Scientist: A lysine on one of the target's helices sits between two binder aspartates, with an arginine one turn away. The target is nitrate reductase from Planctomycetota, possibly a single domain, and the binder is a nanobody, numbered sequentially along its chain.

Target sequence: MINLFGQKSPRDPDAVLRIKQWAIELLGLGSDVAVTVMQLNCTEEGCPDVETVVGILEPGCQRKFKVFKPLAEVLRDDLEKVVRESIKEQE

Starting nanobody: EVQLVESGGGLVQTGDSLRLSCAASGSIGRLYGDAWFRQAPGKQRELVARVFDDGDTKYADFAKVRFTISRDTAKQTVYLQMSSLRPEDTAVYYCAVITVIRNYWGQGTQVTVSS

Colleague: Every structure and outcome here is computed, not measured. In the starting model, CDR1 lies against target Leu26, CDR2 meets that basic pair, Arg84 and Lys88, and CDR3 reaches the strands carrying target Ile56, Glu58, Arg63 and Phe65.

Scientist: Each step edits the current lead, initially the starting nanobody. What happens with Asp54 to Arg in CDR2 and Arg102 to Gly in CDR3?

Colleague: The modelled interaction gets much weaker, and no reliable pose emerges. Asp54 forms a salt bridge with target Lys88, as Arg102 does with target Glu58. Removing both, while putting a positive charge beside the basic helix, probably explains it.

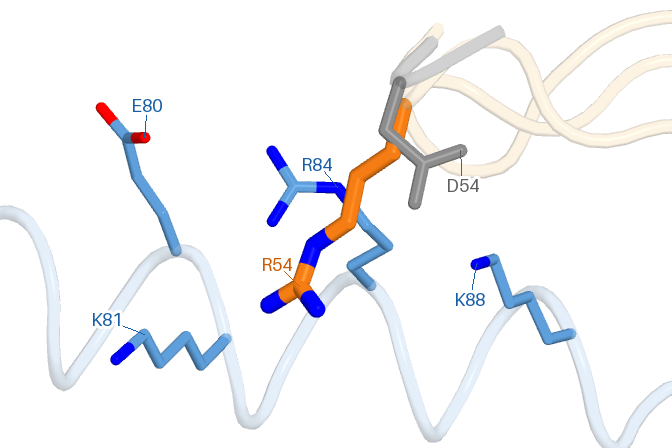
Asp54 to Arg, overlaid on the earlier pose near target Arg84 and Lys88, with the old side chain gray, the new orange and target residues blue. Throughout, dashed lines are the polar contacts of just the one model drawn; the text goes by what most predictions agree on, which may be fewer bonds.

Scientist: And Leu31 to Gln in CDR1, with Asp54 to Gln?

Colleague: That is predicted to be strongly deleterious. Leu31 rests against target Leu26, Glu80 and Val83. Glutamine is more polar than leucine and lacks aspartate's charge, so either edit could account for the uncertain pose that results.

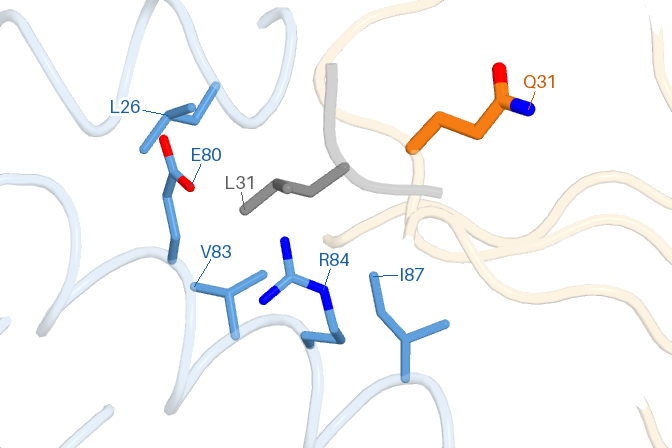
Leu31 to Gln, overlaid on the earlier pose near target Leu26, Glu80 and Val83.

Scientist: What about Ile28 to Ser in CDR1, with Phe52 to Glu and Asp53 to Gln in CDR2?

Colleague: The modelled interaction weakens sharply, leaving no dependable placement. Ile28 only grazes the target, but Phe52 covers target Ile87 and Lys88, and Asp53 pairs with target Arg84. The lost ring and salt bridge are the likelier causes.

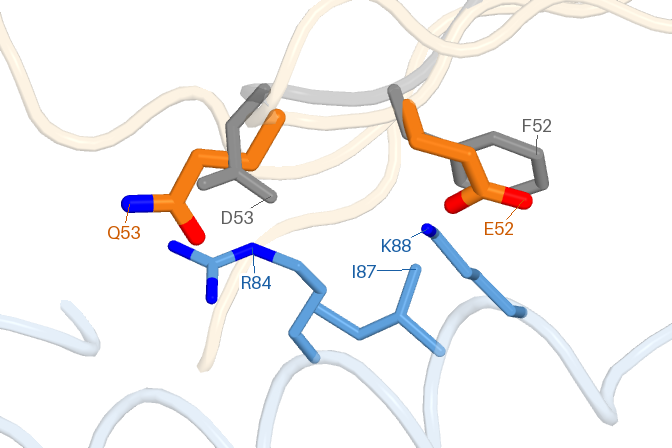
Phe52 to Glu and Asp53 to Gln, overlaid on the earlier pose near target Arg84, Ile87 and Lys88.

Scientist: Suppose Asp53 to Gln comes with Tyr32 to Trp in CDR1?

Colleague: This too is predicted to be highly deleterious, with the pose unresolved. Glutamine cannot keep the salt bridge to target Arg84, though tryptophan might also crowd target Ile87, which Tyr32 just brushes.

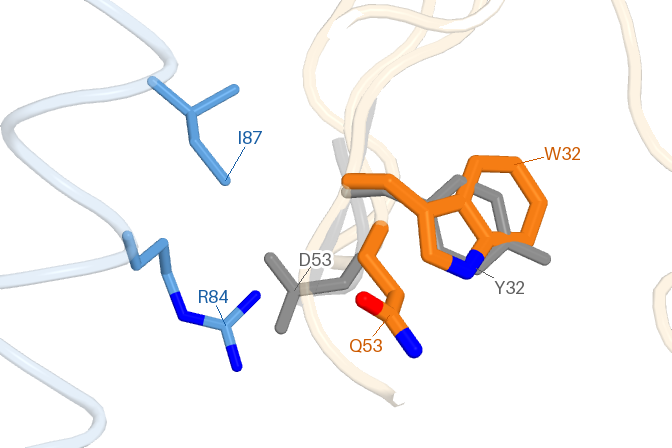
Tyr32 to Trp and Asp53 to Gln beside target Arg84 and Ile87.

Scientist: Within CDR1, how do Gly29 to Leu, Arg30 to Thr and Tyr32 to Val fare?

Colleague: The modelled interaction gets far weaker, and the binder cannot be placed with confidence. Gly29 skims target residues 25 to 28, while Arg30 hydrogen-bonds to target Leu26, backbone to backbone. Replacing flexible glycine may distort that loop, but the edits cannot be separated.

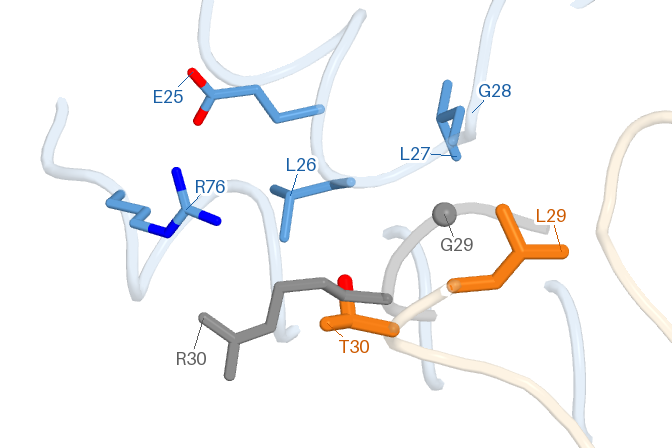
Gly29 to Leu and Arg30 to Thr near target Glu25, Leu26 and Arg76.

Scientist: What of Lys58 to Arg in CDR2 and Ile101 to Leu in CDR3?

Colleague: The pair is predicted to be beneficial, and both edits enter the current lead. Binder Lys58 has no stable partner, whereas arginine hydrogen-bonds to the backbone of target Lys88. Leu101 keeps isoleucine's contact with target Ile56 and trades target Glu58 for Cys61 and Arg63. The new bond or the different branching could be responsible, apparently outweighing a lost contact between binder Ile98 and target Ile87.

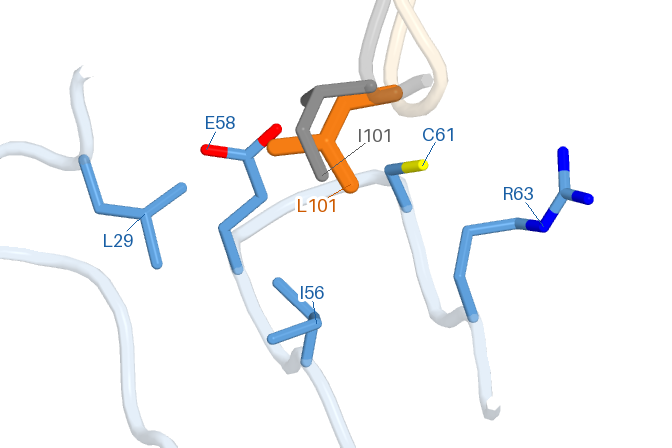
Ile101 to Leu among target Ile56, Glu58, Cys61 and Arg63.

Scientist: And Thr99 to Leu with Arg102 to Lys, both in CDR3?

Colleague: The modelled interaction gets weaker. Position 99 keeps its backbone hydrogen bond to target Gln90, but Lys102 loses the salt bridge to target Glu58. Charge alone may be insufficient without arginine's longer reach and forked tip.

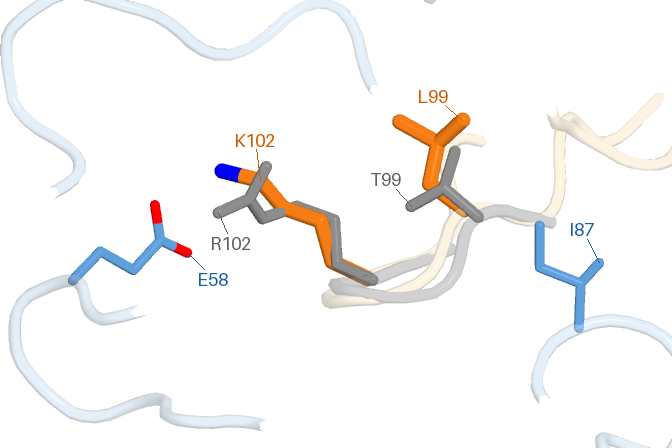
Thr99 to Leu and Arg102 to Lys with target Glu58 and Ile87.

Scientist: How about Thr99 to Leu, Val100 to Gly and Leu101 to Ala?

Colleague: That step is predicted to be deleterious. Val100 nestles against target Leu27, Phe65 and Ile87, whereas glycine makes only glancing contact, and Ala101 leaves the strands for target Ile87. The binder shifts: its Tyr32 gains target Leu26 and Val83, but its Arg30 and Leu31 lose their backbone bonds to Leu26. Trimming CDR3 this far seems to unseat CDR1 too.

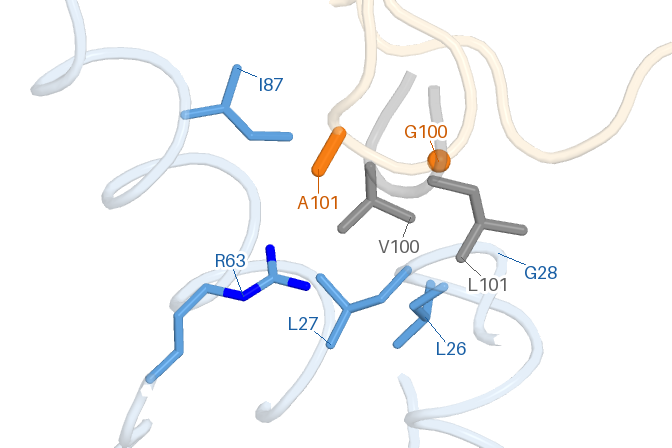
Val100 to Gly and Leu101 to Ala near target Leu27, Arg63 and Ile87, with the old binder overlaid on the new pose.

Scientist: What follows from Phe52 to Trp and Val100 to Asp?

Colleague: A much weaker modelled interaction, without a credible pose. Aspartate would bring a charge into valine's hydrophobic surroundings, where shedding water is costly. Tryptophan may also fit poorly against target Ile87 and Lys88.

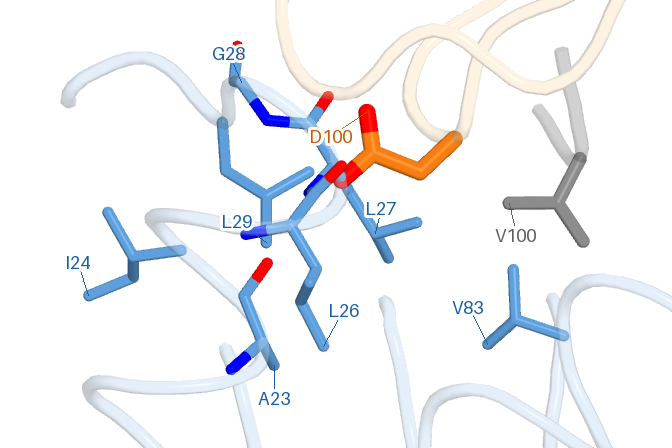
Val100 to Asp, overlaid on the earlier pose near target Leu26, Leu27 and Val83.

Scientist: And Arg30 to Leu with Val100 to Ala?

Colleague: The modelled interaction gets stronger, so this becomes the current lead. Leu30 retains target Leu26, adds packing and a backbone hydrogen bond with target Glu25, and removes a positive charge near target Arg76. Ala100 gives up target Leu27 and Ile87 but keeps Phe65 and the backbone bond to Arg63. The contacts suggest a gain in CDR1, although neither edit is tested alone.

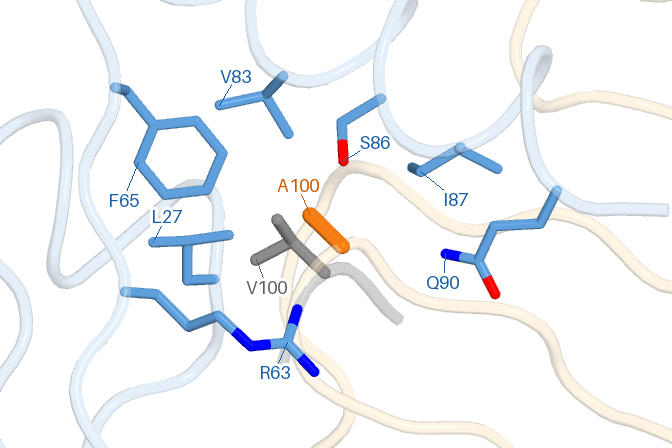
Val100 to Ala beside target Leu27, Arg63, Phe65 and Ile87.

Scientist: What do Leu31 to Lys and Asp53 to Arg do?

Colleague: They are predicted to be severely deleterious, and the pose becomes uncertain. Both add positive charge near target Arg84, and its salt bridge with Asp53 can no longer form, so repulsion is plausible.

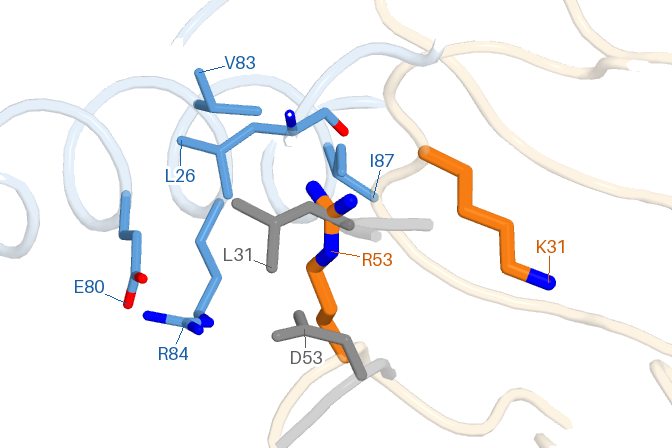
Leu31 to Lys and Asp53 to Arg, overlaid on the earlier pose near target Glu80 and Arg84.

Scientist: Consider Ile28 to Trp, with Arg50 to Ser in CDR2.

Colleague: That is predicted to be neutral, and the current lead stays. Position 28 remains peripheral. Arg50's hydrogen bonds to the backbone of target Ile87 and Gln90 give way to one from serine to target Glu91, which binder Leu47 now also touches. The gains may offset the losses.

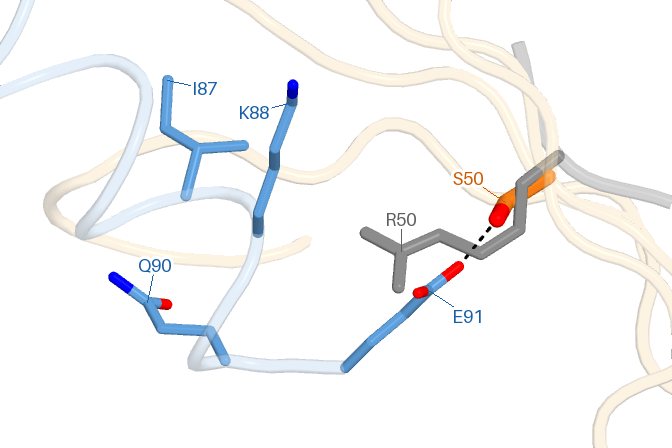
Arg50 to Ser near target Ile87, Gln90 and Glu91.

Scientist: What about Gly29 to Ser, Leu30 to Arg and Leu101 to Ile?

Colleague: The modelled interaction weakens greatly, with no trustworthy pose. Two edits restore starting residues, risking Leu30's hold on target Glu25 and Leu101's on target Leu27 and Arg63. Since the starting design tolerates both, Ser29 or the changed context probably matters too.

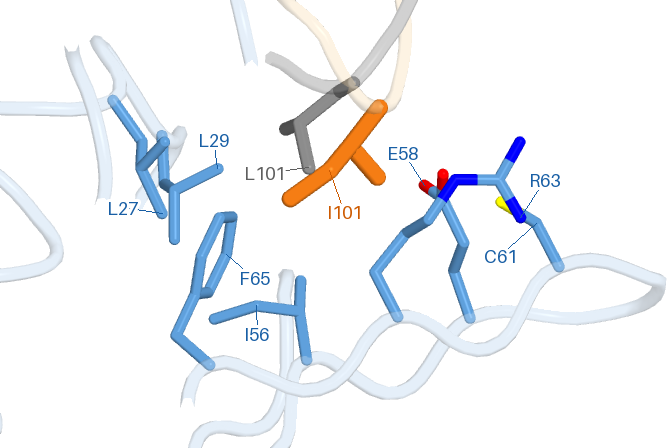
Leu101 to Ile among target Leu27, Ile56 and Arg63.

Scientist: And Gly29 to Ser with Ala100 to Ile and Arg102 to Gly?

Colleague: This step is predicted to be strongly deleterious. Ser29 and Ile100 both gain packing against target Leu27, but the salt bridge to target Glu58 disappears, along with Leu30's bond to target Glu25 and Leu101's packing against target Arg63. The added bulk apparently cannot compensate.

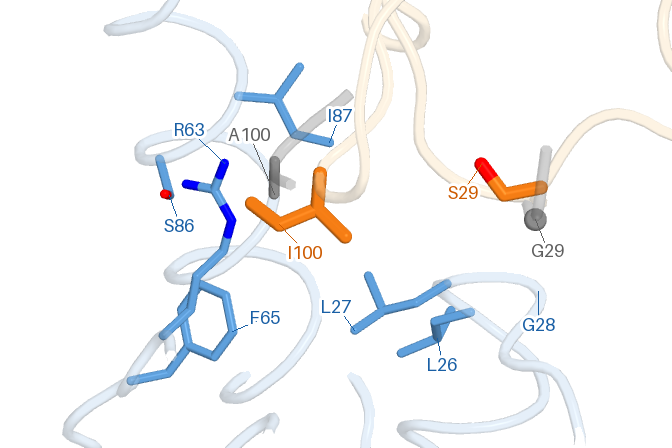
Ala100 to Ile and Gly29 to Ser near target Leu27, Arg63 and Phe65.

Scientist: How does Tyr32 to Leu fare with Asp56 to Leu in CDR2?

Colleague: The modelled interaction gets far weaker, and no convincing pose remains. Leucine cannot replace Asp56's salt bridge to target Lys88. Tyr32 has little contact to lose, though it might support its loop.

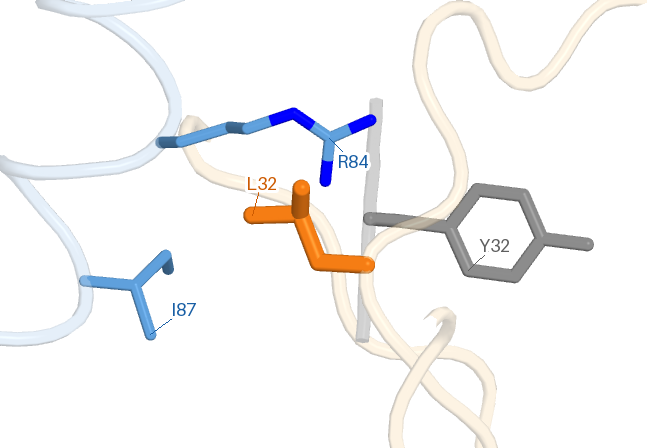
Tyr32 to Leu beside target Arg84 and Ile87.

Scientist: What happens with Leu31 to Phe and Leu101 to Tyr?

Colleague: Together they are predicted to be highly deleterious. Phe31 loses target Val83 and the backbone bond to Leu26 while gaining Arg84. Tyr101 exchanges target Ile56 for Leu29 and loses the backbone bond to Arg63. Although binder Ala100 gains contacts, the rings seem too bulky to preserve the backbone pairing.

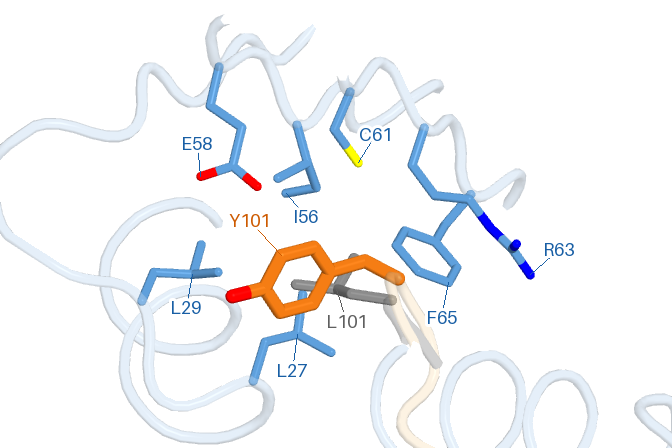
Leu101 to Tyr among target Leu27, Leu29, Ile56 and Arg63.

Scientist: And Ile28 to Leu and Asp34 to Met in CDR1, with Asp56 to Glu?

Colleague: The modelled interaction gets stronger, and all three join the current lead. Glu56 keeps the salt bridge to target Lys88, Leu28 stays at the fringe, and position 34 has no consistent target partner before or after. These contacts do not explain the gain.

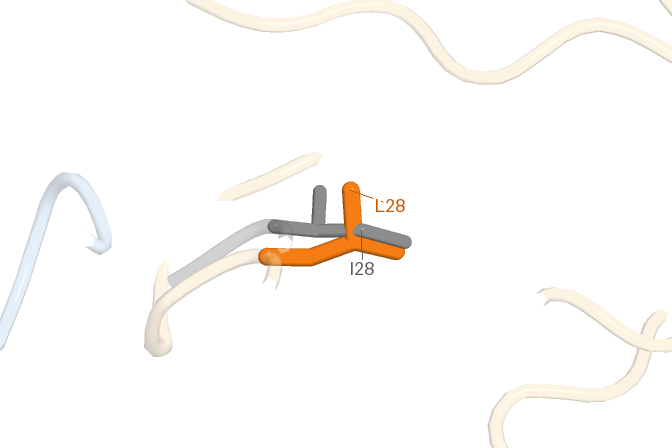
Ile28 to Leu, with no target residue close enough to draw.

Scientist: What about Phe52 to Arg and Asp54 to Arg?

Colleague: That is predicted to be severely deleterious, leaving the placement in doubt. It removes the ring against target Ile87 and an acid paired with target Lys88, and the basic helix probably repels both arginines.

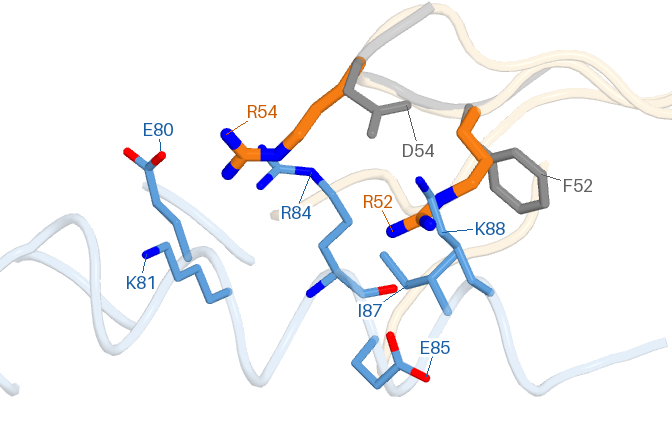
Phe52 to Arg and Asp54 to Arg, overlaid on the earlier pose near target Arg84, Ile87 and Lys88.

Scientist: And Leu28 to Trp with Leu31 to Lys?

Colleague: The modelled interaction gets weaker. Trp28 only skims the surface. Lys31 keeps leucine's contacts and adds a salt bridge to target Glu80, but sits near target Arg84. Repulsion and partial burial of its charge may cost more than the bridge returns.

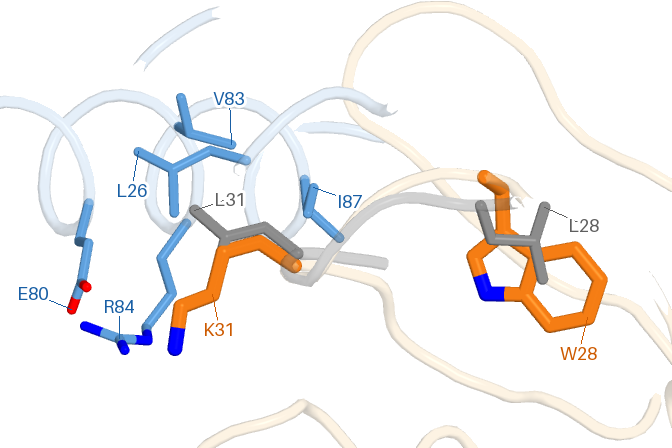
Leu31 to Lys and Leu28 to Trp with target Leu26, Glu80 and Arg84.

Scientist: Which design comes out best overall?

Colleague: The current lead, with a confidently modelled interface and a much stronger predicted interaction than the start. It carries Ile28 to Leu, Arg30 to Leu, Asp34 to Met, Asp56 to Glu, Lys58 to Arg, Val100 to Ala and Ile101 to Leu.

Final nanobody: EVQLVESGGGLVQTGDSLRLSCAASGSLGLLYGMAWFRQAPGKQRELVARVFDDGETRYADFAKVRFTISRDTAKQTVYLQMSSLRPEDTAVYYCAVITALRNYWGQGTQVTVSS

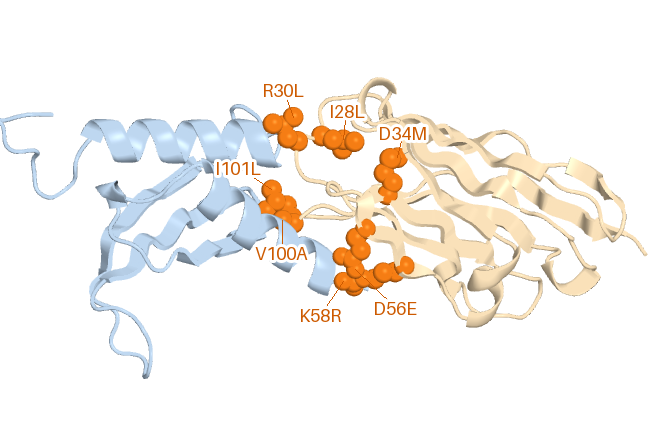
The final complex, with the target pale blue, the binder pale orange and side chains differing from the start as orange spheres.

Scientist: So what does this target want from a binder?

Colleague: Every step combines edits, so individual preferences are inferences. In CDR2, the predictions favor acids at 53, 54 and 56 facing target Arg84 and Lys88, phenylalanine at 52 over target Ile87, and arginine at 58 reaching the target backbone. In CDR1 they favor glycine at 29 and leucines at 30 and 31, with backbones bonded to target Leu26. In CDR3 they favor a small nonpolar side chain at 100 against target Phe65, leucine at 101 against target Ile56 and Arg63, and arginine at 102 for target Glu58. They disfavor positive charge at binder positions 52 to 54, polar residues at 31, an acid at 100, and aromatic rings replacing the leucines at 31 and 101.